# Tuning a minibinder against a DUF3168 protein

The target is a DUF3168 domain-containing protein from Lactobacillaceae.

Target sequence: MTSPMNMLLNSIRDSLKTGDIPVKSRLPDATVPEPFIVIGTHFDDDAPSGKNGYEVLTTDLQIDLFYSIDSRTALEETIYSVKAQIKHATPQITRVTSNTITDDSVGRDVYHVIFIVTAII

Starting binder: GITARHNAIAGLYTFRLTATDKKGKTERAHLQVRKKEPKVRQQLPAFDNTNAEVEAEAELKDGKAKLKVRFQFDGDPDNEVEEEVEVELQN

Predicted structure:
């Protein structure tokens, strides 16, 4: 029996597999070269209840893309495709936003793209 | 009231900020703060479909985050939630 959260994560993983970027369940060690995607923990919400007279349970999920700093143009193409893959993974996903920072926390300069995904489960 | 949760990955903290106004309406915003740049102040987009203005300041120090957060709901200066929140940090 698969929980709604695990079904959501599986749908996202399945959709991302149509691309060429490896998907990890945790941050890999420094020997693993970019690009790679990490599917992190989610923010469990209490349902945003009370509006419109019904209760809807939502969750936020963070997905992190680490990408080479060699080309901003290549990064933007990748953000576009990854965002689309996430958004269309399941109808339960209602919103995907992204924010990009330059980061050296993986032992070298990379682009770090933070996707925030909202789903109704 | 204002609550904060966070995730941590690769030296980056993402804070989800949730505010509830006096009528029970809620709104969310997300703030990213790097460990290497531990003080920020910025306007944030409201995440849900409310017409809210969000401003947040954060300082990371001594394994904690001090957050000063202001949500103004519906463009109404008389419907604001502003609080300071302290969060113990992972990693």
């Amino acid at each position: 029996m698969t929980s709604p959260m695990n079904m959501l994560l599986n749908s996202i993983r399945d959709s991302l597999k149509t691309g060429d970027i490896p998907v990890k369940s945790r941050l890999p060690d420094a020997t693993v070269p970019e690009p790679f995607i990490v599917i992190g923990t989610h923010f469990d919400d209490d349902a945003p209840s009370g509006k419109n007279g019904y209760e809807v349970l939502t969750t936020d999920l963070q997905i992190d893309l680490f990408y080479s700093i060699d080309s901003r143009t290549a990064l933007e193409e990748t953000i576009y495709s990854v965002k689309a893959q996430i958004k269309h993974a399941t109808p339960q996903i209602t919103r995907v936003t992204s924010n990009t920072i330059t980061d050296d926390s993986v032992g070298r300069d990379v682009y770090h793209v933070i996707f925030i995904v909202t789903a109704i489960i | 009231g204002i609550t904060a949760r966070h995730n941590a990955i690769a030296g980056l903290y993402t804070f989800r900020l949730t505010a509830t106004d006096k009528k029970g309406k809620t709104e969310r915003a997300h703030l990213q703060v790097r460990k290497k740049e531990p003080k920020v102040r910025q306007q944030l987009p409201a995440f849900d479909n409310t017409n809210a203005e969000v401003e947040a300041e954060a300082e990371l120090k001594d394994g904690k985050a001090k957050l000063k957060v202001r949500f103004q709901f519906d463009g109404d200066p008389d419907n604001e939630v502003e609080e300071e929140v302290e969060v113990e940090l992972q990693n």

Structures and outcomes alike are computed, not measured, with each effect drawn from a comparison of predicted interfaces.

## 1. F47E

The starting binder is the first baseline. Its loop residue Phe47 rests on target Ile116 and Thr118 and makes a backbone hydrogen bond to Arg95. After F47E, the predicted affinity is about the same. Glutamate keeps the backbone bond and forms a salt bridge with Arg95, which may offset the lost packing. The baseline stays.

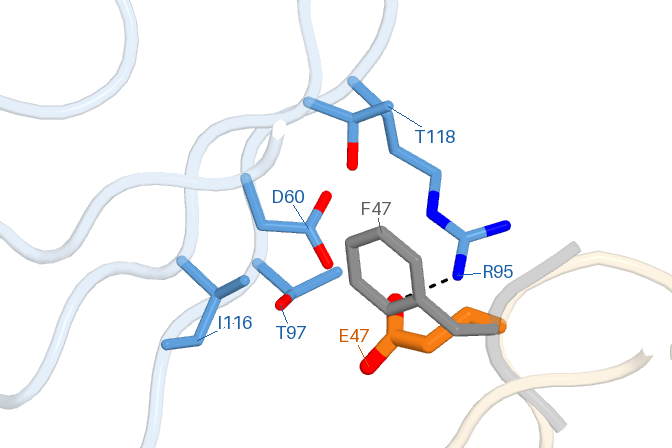
F47E, with the old side chain in gray, the new one in orange, and target residues including Arg95, Ile116 and Thr118 in blue. These views use one predicted model apiece and draw its polar contacts as dashes; the description keeps to bonds found in a majority of the models.

## 2. K36S

Lys36, in a binder loop, lies against target Asp104 and pairs with its charge. Incorporating K36S is not expected to alter affinity appreciably. Serine only grazes target Asp103, while binder Arg16 gains a salt bridge to target Asp46. That gain may compensate, or the original pair may be worth little. Lys36 is kept.

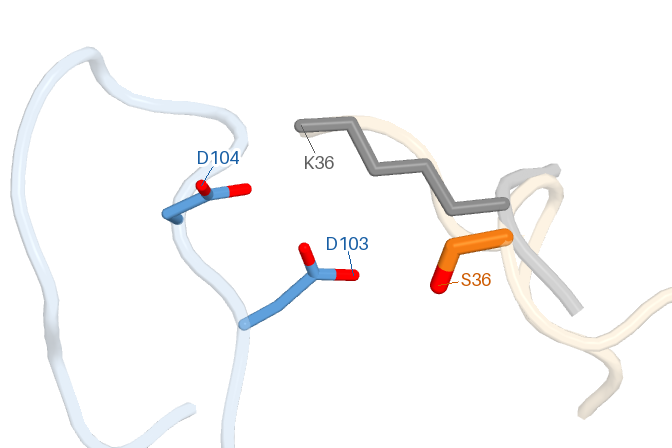
K36S beside target Asp103 and Asp104.

## 3. Q32E

Gln32, on the binder's third strand, hydrogen-bonds to target Asn99 and touches Ile114. Q32E likely makes the design a looser binder than the baseline, according to the prediction. Glutamate retains the bond but leaves Ile114, and binder Arg34 loses its bond to the backbone of target Thr102. A charge probably sits poorly beside the nonpolar isoleucine. The candidate is dropped.

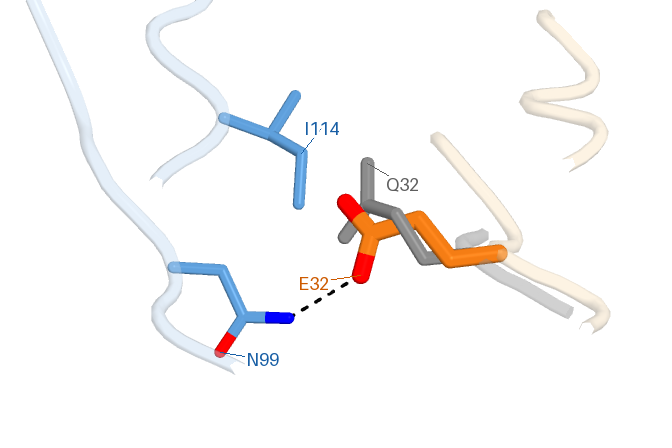
Q32E with target Asn99 and Ile114.

## 4. I9Y

Ile9, on the binder's first strand, nestles among target Leu27, Val38, Asp64 and Phe66. If I9Y is made, modelled binding is likely to be poorer. Tyrosine meets Val38, Gly40 and Thr41 instead, and neighbouring binder Ala10 loses its contacts. The ring seems too large for the isoleucine's place, so Ile9 stays.

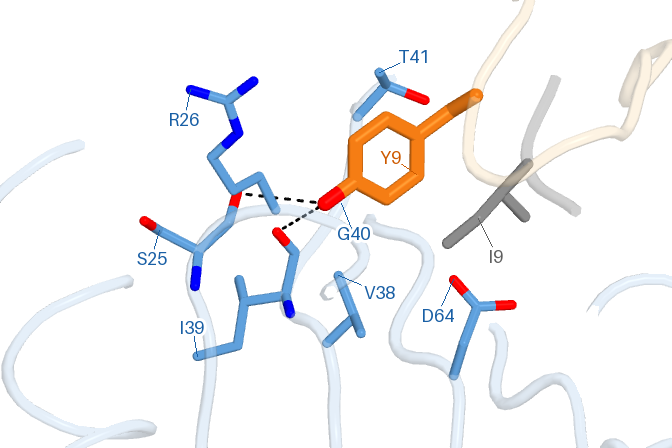
I9Y among target Val38, Gly40, Thr41 and Asp64.

## 5. A10E

The binder's loop residue Ala10 touches target Leu27 and Phe66 and makes a backbone hydrogen bond to Ser105. After A10E, the computed affinity is lower. Glutamate holds on to Leu27 and Ser105 but loses Phe66. This hydrophobic spot probably suits a methyl group better than a carboxylate, which prefers water. The baseline is unchanged.

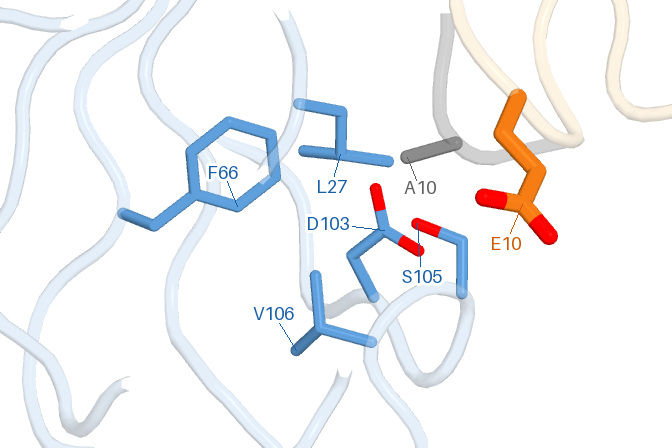
A10E near target Leu27, Phe66 and Ser105.

## 6. D48W

Asp48, in a binder loop, only brushes target Arg95. Incorporating D48W is predicted to reduce affinity. Tryptophan makes just a glancing contact with target Thr58. Neither residue does much at the interface, so the contacts do not explain the loss. Asp48 remains.

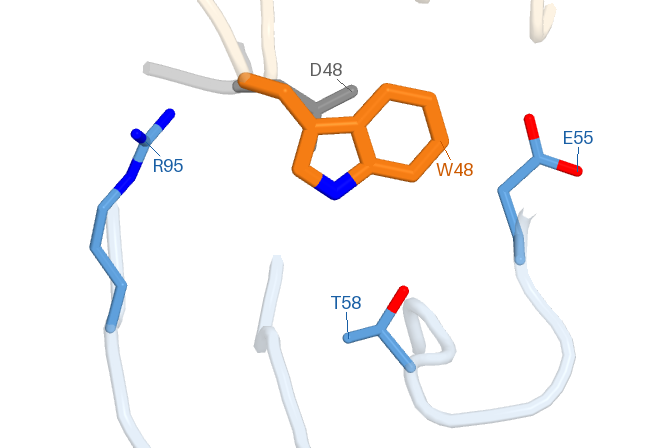
D48W with target Glu55, Thr58 and Arg95.

## 7. N7D

Asn7, on the binder's first strand, hydrogen-bonds to target Thr41 and leans on Phe43. By prediction, N7D likely makes the design a far looser binder than the baseline. The candidate cannot be placed reliably on the target, so its contacts are unknown. One possible cause is that aspartate lacks the amide's ability to donate hydrogen bonds. It is discarded.

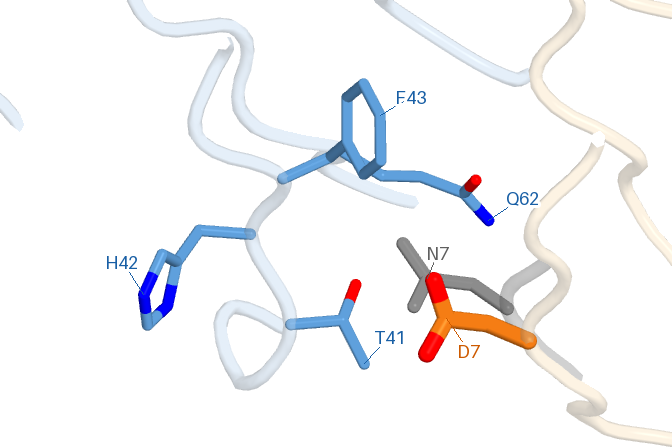
N7D with target Thr41, His42, Phe43 and Gln62.

## 8. F47R

Arginine now replaces binder Phe47, whose ring covers target Ile116 and Thr118. If F47R is made, predicted binding is likely to be better. Arginine preserves the Ile116 packing and the backbone bond to target Arg95. It adds a salt bridge to Asp60 and hydrogen bonds to Thr97, Thr118 and the Ile116 backbone. This network apparently outweighs the nearby positive charge of Arg95. The candidate becomes the baseline.

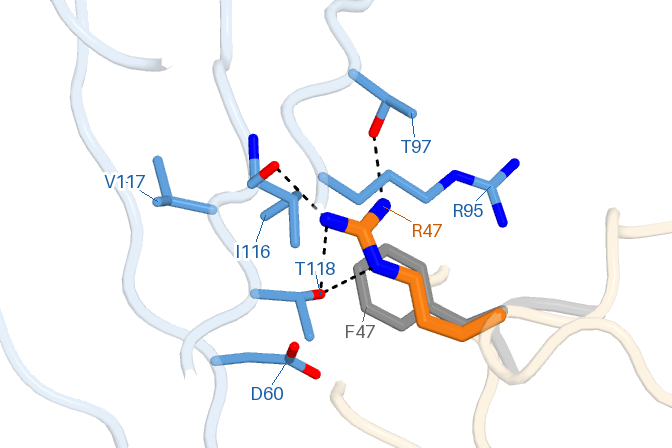
F47R among target Asp60, Arg95, Thr97, Ile116 and Thr118.

## 9. N7P

In this baseline, binder Asn7 hydrogen-bonds to target Thr41 and Gln62 and lies along Thr41, His42 and Phe43. After N7P, the predicted affinity is far lower. Proline touches only Thr41, and binder His6 loses its backbone pairing with target Asp44. Lacking both a polar side chain and a backbone NH, proline probably disrupts the way this strand docks. Asn7 is retained.

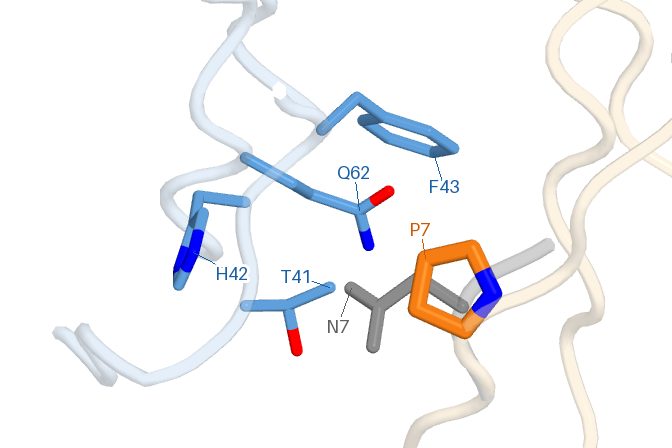
N7P beside target Thr41, His42, Phe43 and Gln62.

## 10. R47H

Binder Arg47 reaches from its loop to target Asp60, Arg95, Thr97, Ile116 and Thr118. Incorporating R47H is expected to reduce affinity. Histidine still bonds to Arg95 and Thr118 and touches Ile116, but gives up the salt bridge and the bonds to Thr97 and the Ile116 backbone. It is probably too short to span the site. Arg47 stays.

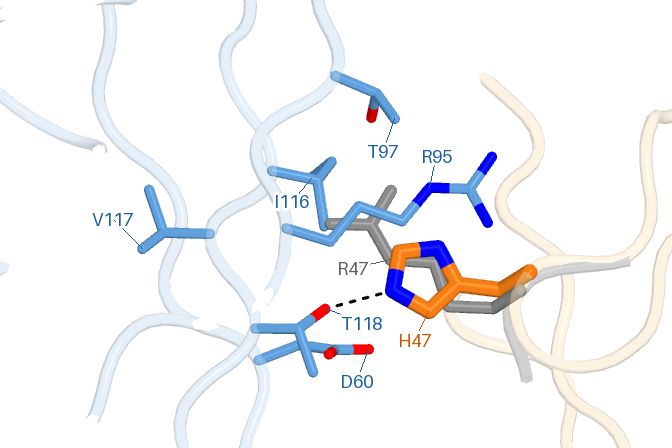
R47H with target Asp60, Arg95, Thr97, Ile116 and Thr118.

## 11. N7D

Aspartate again replaces binder Asn7, this time on the baseline carrying F47R, where the asparagine bonds to target Thr41 and Gln62. N7D likely makes this a far looser binder in the prediction. Aspartate keeps only the contact with target Phe43, and binder His6 loses its backbone pairing with target Asp44. This supports the idea that the neutral amide helps seat the strand. The baseline holds.

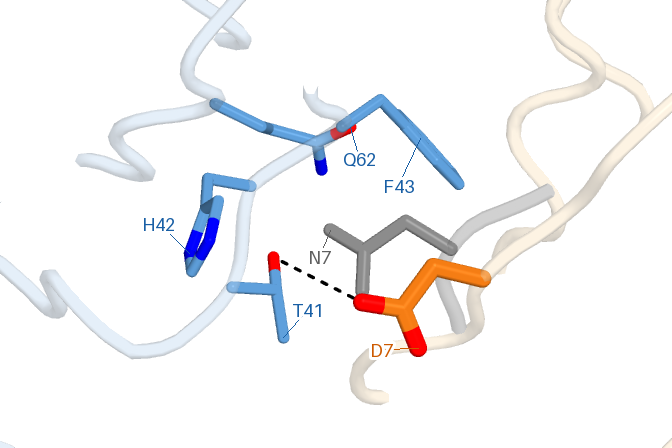
N7D near target Thr41, Phe43 and Gln62.

## 12. Q32F

On the binder's third strand, Gln32 now offers only its hydrogen bond to target Asn99. If Q32F is made, computed binding is likely to be better. The ring spreads across target Asn99, Ile114 and Ile116. Covering these isoleucines seems worth more than the bond, which also fits glutamate's poor showing here. Q32F joins F47R in the baseline.

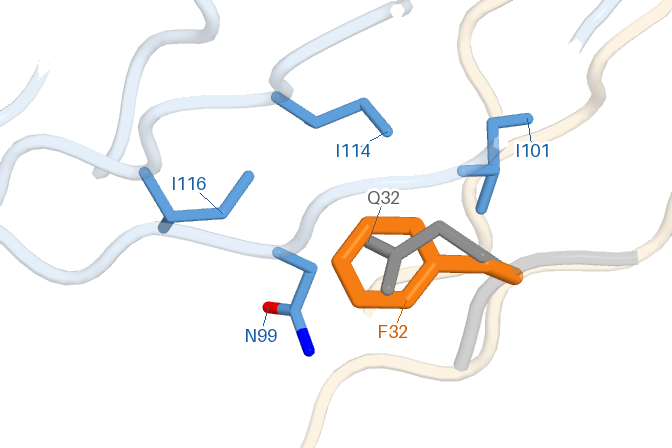
Q32F with target Asn99, Ile101, Ile114 and Ile116.

## 13. H30Y

His30, on the same binder strand, hydrogen-bonds to target Asp60 and touches Ile116. After H30Y, the modelled affinity is essentially the same. Tyrosine keeps those contacts and adds packing against target Phe43 and Asp60, but binder Phe32 slips off Ile116. The gains and losses may cancel, and the substitution is not adopted.

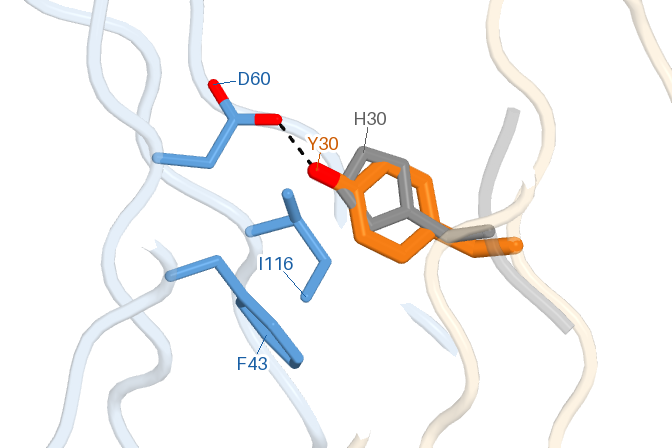
H30Y beside target Phe43, Asp60 and Ile116.

## 14. H30F

This candidate puts phenylalanine in place of binder His30, next to target Asp60 and Ile116. Incorporating H30F is predicted to boost affinity. The ring contacts target Phe43, Asp60 and Ile116 without a hydrogen bond. Asp60 trades its salt bridge with binder Arg47 for one with binder Arg16, which also gains bonds to the target backbone at Phe43 and Asp44.

Histidine and tyrosine both bond to Asp60, so phenylalanine may help by supplying packing while leaving that carboxylate available to Arg16. The baseline now carries H30F/Q32F/F47R.

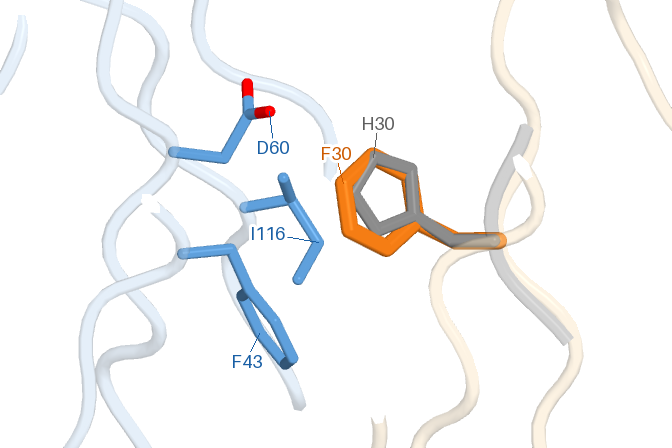
H30F beside target Phe43, Asp60 and Ile116.

## 15. R47H

Binder Arg47 no longer pairs with target Asp60, but still engages Arg95, Thr97, Ile116 and Thr118. Relative to this baseline, R47H is predicted to give a looser binder. Histidine keeps Arg95 and Thr118 but loses Thr97 and Ile116. Arginine's advantage therefore seems to involve reach and hydrogen bonding even without the salt bridge, and it is kept.

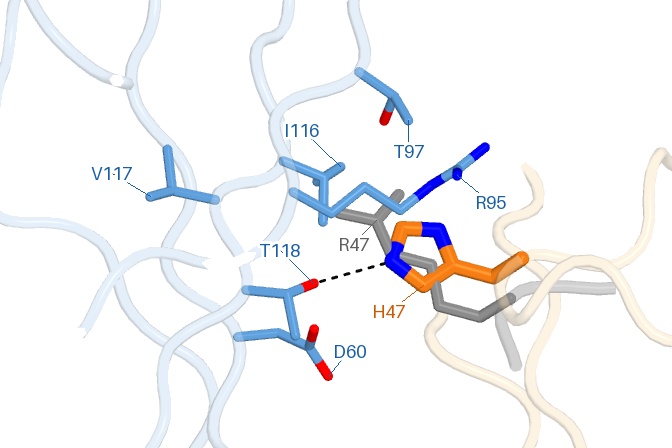
R47H among target Arg95, Thr97, Ile116 and Thr118.

## 16. R5K

Arg5, on the binder's first strand, lies against target Phe43 and bonds to the Asp44 backbone. If R5K is made, predicted binding is likely to be comparable. Lysine loses the packing but preserves the bond, which may be enough. Binder Asn7 also loses its hydrogen bonds, and the contacts do not explain why this costs so little. Arg5 stays.

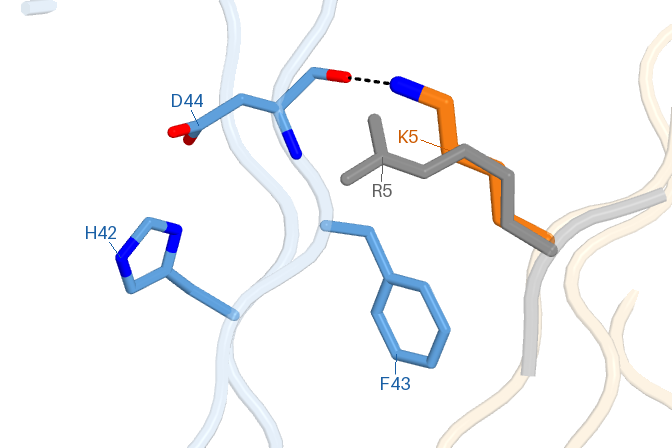
R5K with target His42, Phe43 and Asp44.

## 17. R28K

Arg28, on the binder's third strand, rests against target Asp60 in a salt bridge. After R28K, the expected affinity is about the same. Lysine pairs with both Asp45 and Asp60 of the target, suggesting that either positive side chain serves this acidic patch. The baseline is unchanged.

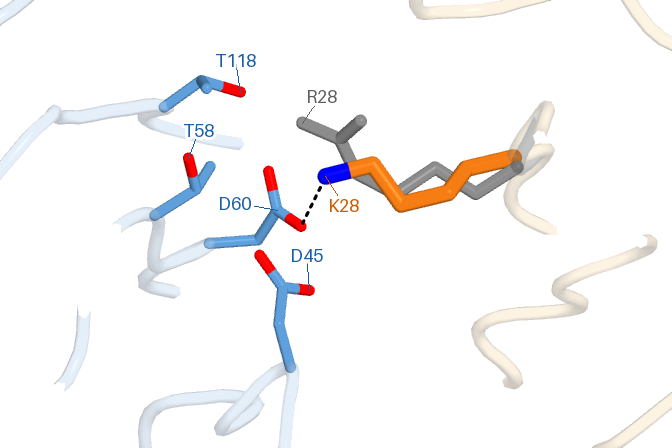
R28K near target Asp45, Thr58, Asp60 and Thr118.

## 18. A46E

Ala46, in a binder loop, makes only faint contact with target Arg95. Incorporating A46E is predicted to reduce affinity. Glutamate finds no stable partner, while binder Arg47 loses its bond to target Thr97 and binder Phe32 leaves target Ile116. The cost may be indirect, through a shift in the loop. Ala46 remains.

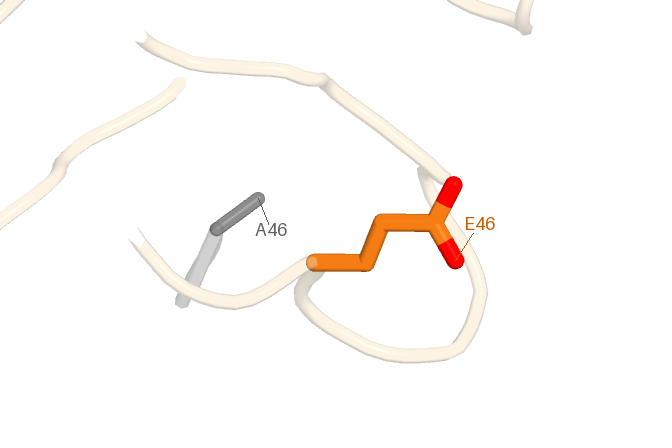
A46E, with the old binder laid onto the new pose and no target residue close enough to draw.

## 19. R28Y

Tyrosine replaces binder Arg28, a charge partner of target Asp60. In the prediction, R28Y likely makes the design a looser binder than the baseline. Tyrosine touches and hydrogen-bonds to Asp60 but cannot form a salt bridge, and binder Arg16 loses its bonds to the target backbone. Since lysine is tolerated, positive charge is probably what matters here. Arg28 is kept.

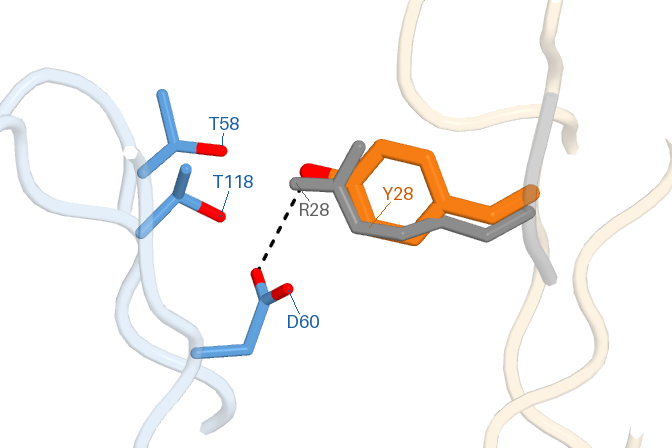
R28Y with target Thr58, Asp60 and Thr118.

## What this target wants from a binder

The best design carries H30F/Q32F/F47R. Its interface is confidently modelled, and it is predicted to bind far better than the starting binder.

Final sequence: GITARHNAIAGLYTFRLTATDKKGKTERAFLFVRKKEPKVRQQLPARDNTNAEVEAEAELKDGKAKLKVRFQFDGDPDNEVEEEVEVELQN

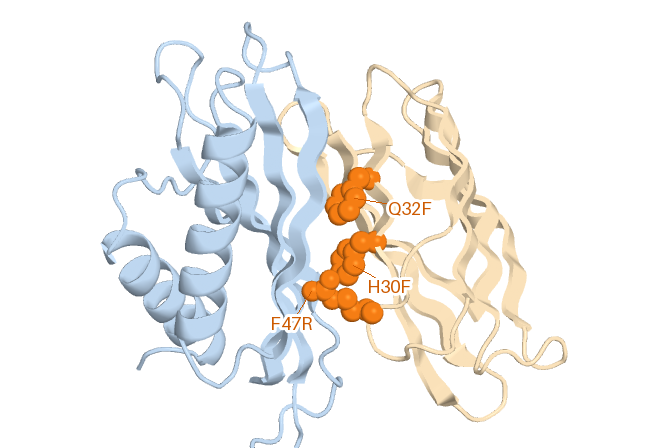
The whole final complex, with the target in pale blue, the binder in pale orange and the side chains of H30F/Q32F/F47R as orange spheres.

The predictions favor phenylalanine at binder positions 30 and 32, covering target Phe43, Ile114 and Ile116. Tyrosine at 30 brings no gain over histidine. Around these rings they favor arginine at 47, bonding to target Thr97, Thr118 and the Ile116 backbone, and arginine or lysine at 28, facing target Asp60.

They also favor keeping the binder's Asn7, whose replacements cause the largest predicted losses, and its compact, nonpolar Ile9 and Ala10 against target Leu27 and Phe66. Binder Leu12, Thr14, Arg16 and Arg34 contribute contacts too, but no candidate tests them. Position 5 tolerates lysine, and position 36 tolerates serine.

The changes to avoid in the binder, by these predictions, are aspartate or proline at 7, a bulky tyrosine at 9, glutamate beside hydrophobic target residues at 10 or 32, and uncharged tyrosine at 28. In the loop, they disfavor shortening Arg47 to histidine or flanking it with glutamate at 46 or tryptophan at 48, even though those flanking positions hardly meet the target.